# Editing a minibinder against a putative cyanobacterial transcriptional regulator

The surface that the binder covered was a largely helical patch on a putative transcriptional regulator from Cyanobacteriota, where nonpolar side chains lay among acidic and basic ones. The binder was a minibinder of 89 residues. All structures and effects on binding described here were computed, not measured.

Target sequence: METKRDQPLTLAQLRERANFTQAQLAVTMGVSVSTVSDWENGKKEPRLKHFRLLMEFLGCTFEELCEAFDQVKRR

Starting binder sequence: DEEDFVSLEDVDFLEEIIDREEKEVEERVKDEKKKREAIELIKQIRKIIKKMREYVERGGESEEAAEIGNRLFRKLRRPMVMILRLLRQ

The binder met the target through its N-terminal loop and helices 1 and 3. Together they covered target L48, F51, M55, F62 and C66, along with charged neighbors including E45, R47, K49, R52, E63, E67 and D70. Each trial was made on, and compared with, the best design so far, called the parent sequence.

## Trial 1: F13->S, R77->Y and R85->E

Together, F13->S, R77->Y and R85->E made predicted binding weaker. In the parent sequence, F13 of helix 1 packed against target R52, M55 and F62. On helix 3, R77 formed a salt bridge with target E45 and lay against F51 and C66, while R85 paired with target D70.

The variant could not be placed reliably on the target. Serine offered little nonpolar surface, tyrosine lacked arginine's charge, and glutamate could have repelled target D70, so any of the three might have contributed. None was kept.

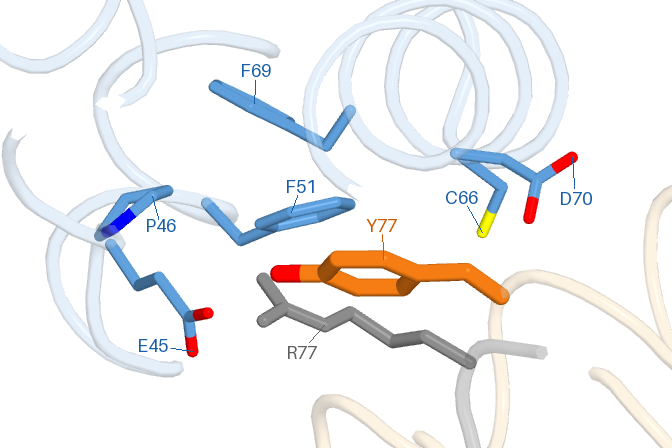
Binder R77->Y among target E45, P46, F51, C66, F69 and D70, with the old side chain in gray, the new one in orange and target residues in blue. These views use one predicted model apiece and draw its polar contacts as dashes; the text counts only contacts that most of the models share.

## Trial 2: F13->L

Our model estimated that F13->L left binding about the same. Leucine still packed against target R52 but no longer reached M55 or F62. Elsewhere, binder R77 ceased to sit near the like charge of target K73. A smaller hydrophobic side chain was apparently tolerated at position 13, but it brought no advantage, and the parent sequence kept F13.

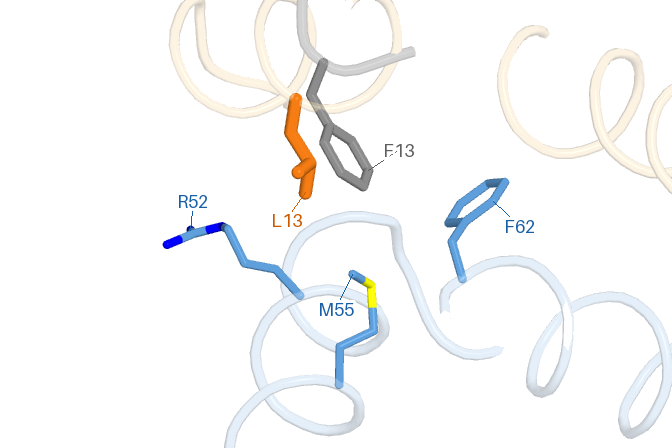
Binder F13->L beside target R52, M55 and F62.

## Trial 3: M52->A

Binding was evaluated for M52->A, which hurt it in the prediction. Binder M52, in helix 2, had only grazed target L48, yet the alanine variant had no dependable modelled pose. So small a contact did not explain the result, although methionine may have supported the binder's own helical packing. The edit was dropped.

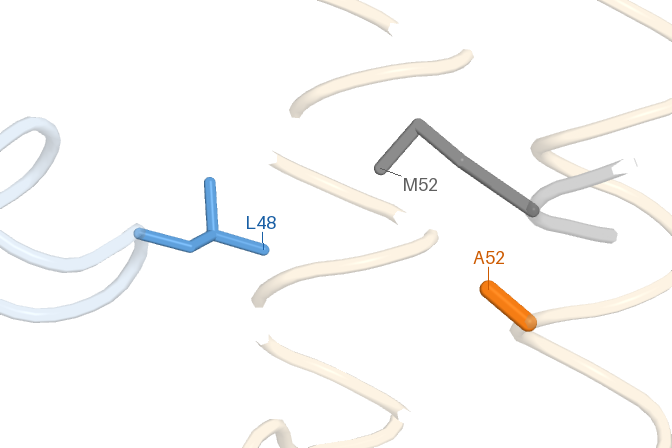
Binder M52->A near target L48.

## Trial 4: R88->H

R88->H made computed binding weaker. At the end of helix 3, arginine had formed a salt bridge with target E67. Histidine, shorter and mostly neutral, held no consistent contact with the target. Binder D4 also lost its bridge to target K49, while binder E9 gained packing on target R52 and binder R74 a bridge to target E45. The loss suggested that a long, positive side chain suited position 88, and arginine stayed.

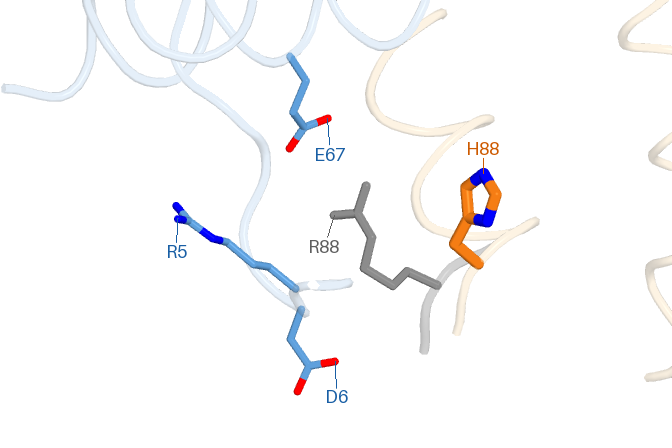
Binder R88->H with target R5, D6 and E67.

## Trial 5: F13->V and N70->Q

Our model estimated that F13->V with N70->Q greatly diminished binding. Binder F13 had covered target R52, M55 and F62. Binder N70, on helix 3, had rested against target R47 and hydrogen-bonded to the backbone of L48.

No reliable pose emerged for the variant. Valine is short and favors helices poorly, while glutamine's extra methylene could have misplaced the amide needed for that hydrogen bond. The two effects could not be separated, and both edits were discarded.

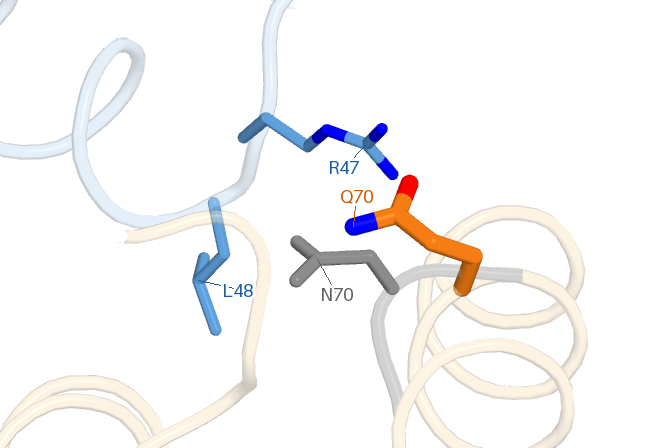
Binder N70->Q beside target R47 and L48.

## Trial 6: F13->Y and F73->H

Binding was evaluated for F13->Y with F73->H, a pair predicted to hurt it severely. Binder F73 had projected from helix 3 against target R47, L48, F51 and F62, and binder F13 had also touched F62. The variant's position on the target was uncertain. Both edits put polar atoms near nonpolar surface, where shedding water is costly without a hydrogen-bond partner. Either could have been responsible, and neither was retained.

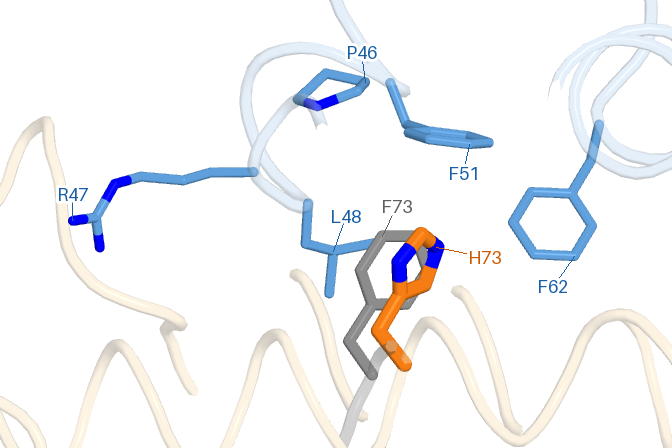
Binder F73->H among target P46, R47, L48, F51 and F62.

## Trial 7: E21->I

E21->I made predicted binding stronger. Glutamate on helix 1 had placed a negative charge close to target E63. Isoleucine packed against that residue instead, and neighboring binder R20 gained a salt bridge to it. Relief of charge repulsion probably outweighed the packing lost between binder R77 and target C66, and between binder V81 and target E67. This variant became the parent sequence.

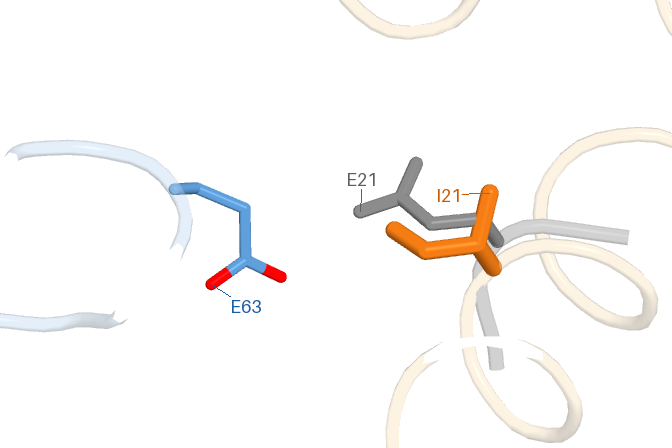
Binder E21->I beside target E63.

## Trial 8: M80->Q

Our model estimated that M80->Q sharply diminished binding. Methionine on helix 3 had packed against target F62 and C66, whereas glutamine reached only F62. Binder L76 also lost contact with target F62, and the bridge from binder R20 to target E63 disappeared. Because the two side chains are similar in length, the likely problem was a polar amide on a nonpolar patch. M80 was retained.

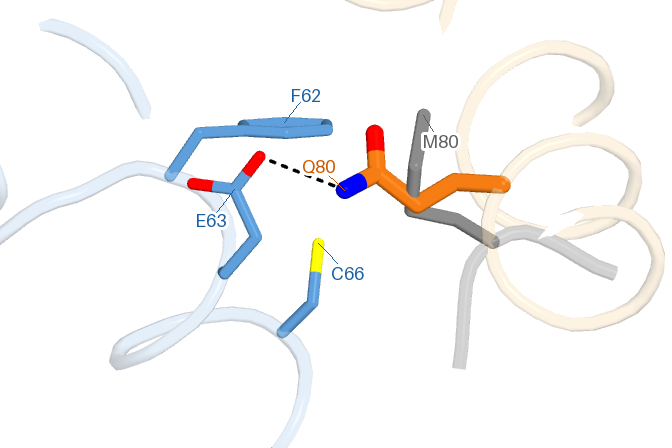
Binder M80->Q against target F62, E63 and C66.

## Trial 9: N70->V and R74->Y

Binding was evaluated for N70->V with R74->Y, which hurt it according to the model. Valine could not supply asparagine's hydrogen bond to the backbone of target L48, and it made only glancing contact with target R47. One helical turn away, tyrosine preserved R74's packing on target E45 and added packing and a hydrogen bond with target K73.

Binder R77 regained target C66, but binder V6 lost target L48 and binder F73 lost target R47. The missing backbone bond was a plausible cause, though neither edit was tested alone. The parent sequence was unchanged.

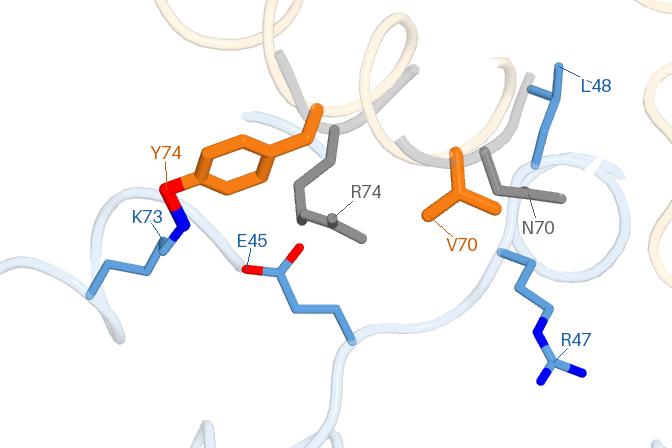
Binder R74->Y and N70->V with target E45, R47, L48 and K73.

## Trial 10: F73->M

F73->M made modelled binding much weaker. Phenylalanine had fitted among target R47, L48, F51 and F62, and with methionine the binder no longer settled into a credible pose. Since methionine is also hydrophobic, this single edit suggested that the site needed the shape and rigidity of the ring as well as its nonpolar character. That reading also fitted trial 6, where histidine supplied a smaller, polar ring. F73 stayed.

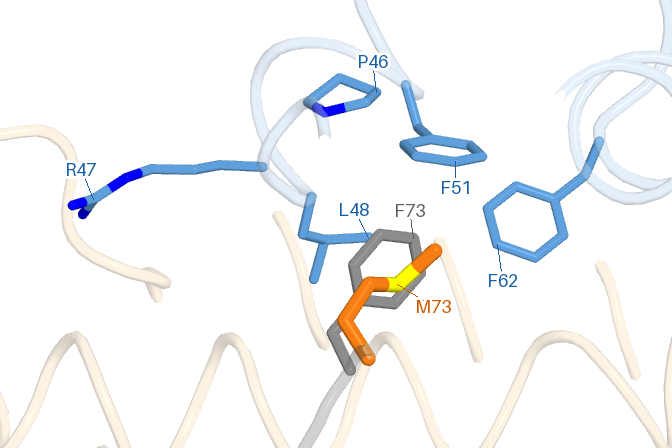
Binder F73->M among target P46, R47, L48, F51 and F62.

## Trial 11: E9->D and F13->W

Our model estimated that E9->D with F13->W boosted binding. Both positions lay on helix 1, facing target R52. Glutamate had scarcely reached that arginine, whereas the shorter aspartate formed a salt bridge with it. Tryptophan maintained phenylalanine's packing on target R52, M55 and F62 with a broader ring. Binder V81 regained target E67, while binder L76 lost target F62 and binder L84 lost target E67.

Better charge pairing, fuller packing or both could have produced the gain. Both edits entered the parent sequence.

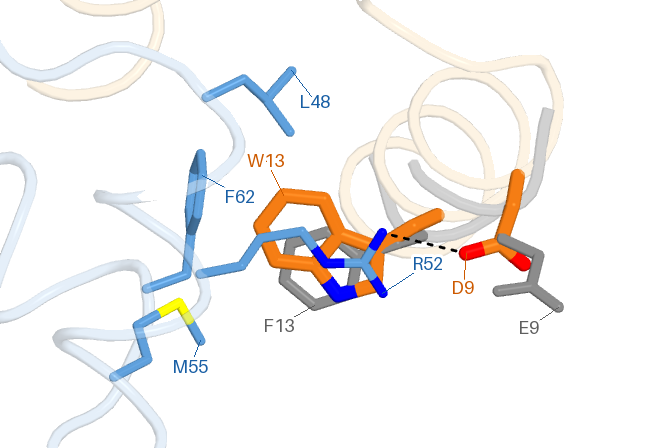
Binder F13->W and E9->D with target L48, R52, M55 and F62.

## Trial 12: D4->M, A66->D and R85->K

Binding was evaluated for D4->M, A66->D and R85->K, which together helped it in the prediction. In the N-terminal loop, D4 had packed against target R47 and formed a salt bridge with it; methionine lay against target K49 and H50 instead. On helix 3, A66 had made no lasting contact, and aspartate there took over the bridge to target R47. K85 only brushed target D70, giving up arginine's bridges to E67 and D70.

Target K49 also gained a backbone hydrogen bond with binder F5, a hydrogen bond with binder S7 and packing from binder D10. Pairing target R47 with helix 3 may have freed the loop to settle around K49, but no edit could be credited individually. All three were carried forward.

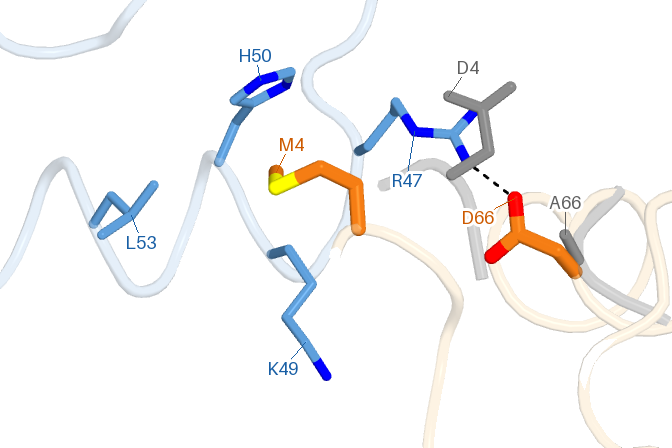
Binder D4->M and A66->D with target R47, K49, H50 and L53, with the old binder laid onto the new pose.

## Trial 13: L87->G

L87->G made predicted binding far weaker. Neither residue held a steady contact with the target from this position late in helix 3. Nevertheless, binder D9 and R20 lost their bridges to target R52 and E63, and binder L14 lost target F62. New contacts joined binder V6, V81 and K85 to target L48, E63 and E67, respectively.

The effect appeared to be indirect. Glycine destabilizes helices and has no side chain to pack, so it may have loosened the binder's fold. Leucine was kept.

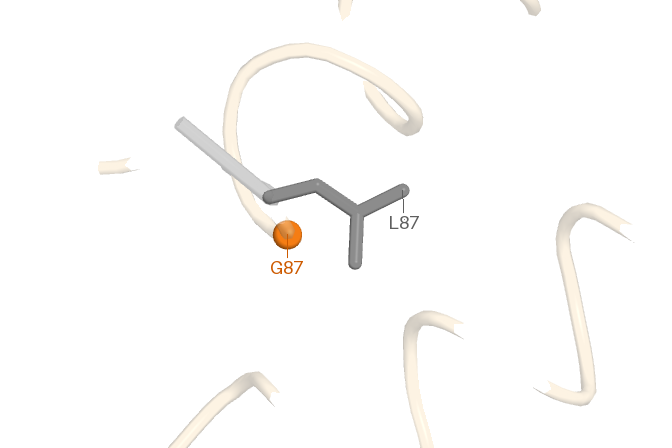
Binder L87->G, with the old binder laid onto the new pose and no target residue close enough to be drawn.

## Trial 14: L14->M, N70->K and R74->E

Our model estimated that L14->M, N70->K and R74->E together greatly diminished binding. Binder L14 had packed on target F62, binder N70 had engaged target R47 and the L48 backbone, and binder R74 had lain against target E45.

The variant yielded no trustworthy pose. In the parent's arrangement, lysine would have brought a positive charge near target R47, and glutamate a negative one near target E45. Such repulsion was a reasonable explanation, although methionine might also have contributed. The edits were set aside.

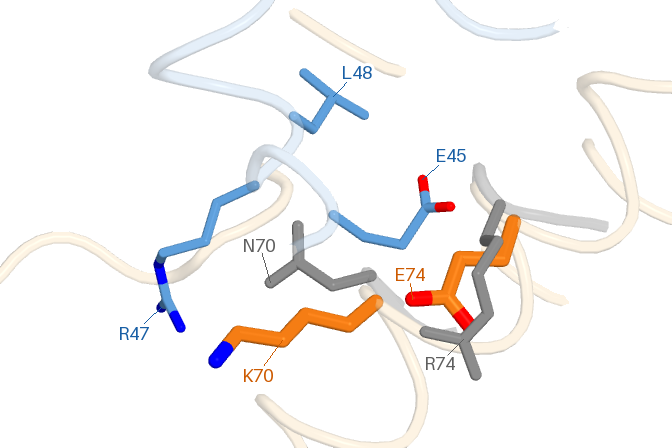
Binder R74->E and N70->K with target E45, R47 and L48, with the variant laid onto the earlier design's pose.

## Trial 15: M4->W, D10->F and M80->D

Binding was evaluated for M4->W, D10->F and M80->D, which were computed to hurt it badly. Binder M4 had rested on target K49 and H50, and binder M80 on target F62. Binder D10, on helix 1, had packed on target L48 and K49 and formed salt bridges with K49 and R52.

The model could not position the variant with confidence. Tryptophan added bulk to the loop, phenylalanine removed a bridging charge, and aspartate put a charge against a nonpolar ring. The last agreed with the poor result for M80->Q, but the causes remained entangled. None of the edits was adopted.

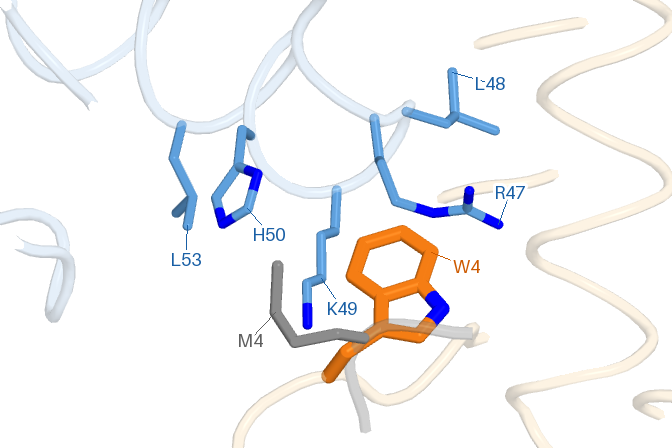
Binder M4->W beside target R47, L48, K49, H50 and L53.

## Trial 16: D10->E, I17->V and L84->M

D10->E, I17->V and L84->M together made modelled binding weaker. Each conservative replacement kept its target partners: L48, K49 and R52 for E10, F62 for V17, and E63 and E67 for M84. Elsewhere, binder S7 lost its hydrogen bond to target K49, while binder E3 gained a backbone bond to it. Binder V6 picked up target L48, and binder R77 shifted from target F51 to F69. These exchanges did not clearly explain the decline, and the edits were not kept.

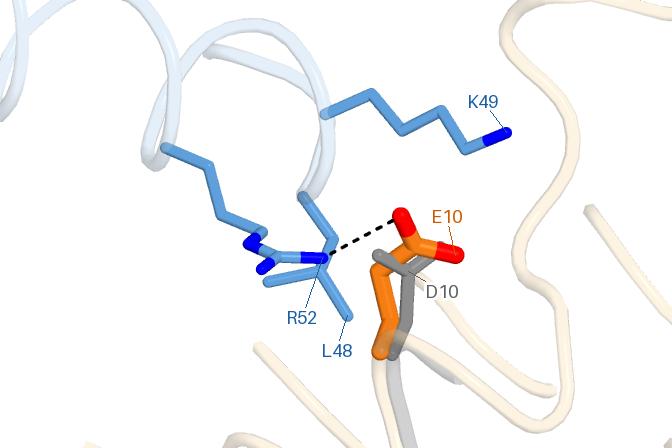
Binder D10->E with target L48, K49 and R52.

## The accumulated edits: D4->M, E9->D, F13->W, E21->I, A66->D and R85->K

The best design overall came from trial 12 and included the edits from trials 7 and 11. It was predicted to bind far better than the starting design, with a confidently modelled interface.

Final binder sequence: DEEMFVSLDDVDWLEEIIDRIEKEVEERVKDEKKKREAIELIKQIRKIIKKMREYVERGGESEEADEIGNRLFRKLRRPMVMILKLLRQ

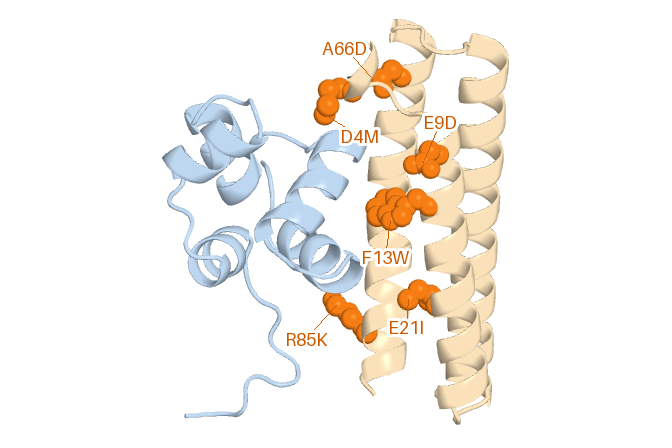
The final complex, with the target in pale blue, the binder in pale orange and the side chains that differ from the start as orange spheres.

## What the target wanted from a binder

The predictions favored close, nonpolar coverage of target L48, F51, M55 and F62. Phenylalanine at binder position 73 and methionine at 80 had the clearest support, with L14 and I17 also packing on target F62. Position 13 accepted large hydrophobic side chains: leucine roughly matched phenylalanine, and tryptophan accompanied an improvement.

Around this center, the favored design matched the target's charges. Binder D9, D10 and D66 faced the basic group of target R47, K49 and R52, while binder R20, R77, R78 and R88 paired with target E63, E45, D70 and E67, respectively. Uncharged isoleucine was preferred to glutamate at binder position 21. Binder N70 hydrogen-bonded to the target backbone, and every variant replacing it fared worse, though always alongside other edits. In the loop, binder M4, F5 and S7 gathered around target K49.

The predictions argued against polar side chains on the nonpolar center, a flexible substitute for binder F73, and like charges facing across the interface. They also disfavored trimming binder M52 or L87, which seemed to matter despite making little or no contact with the target.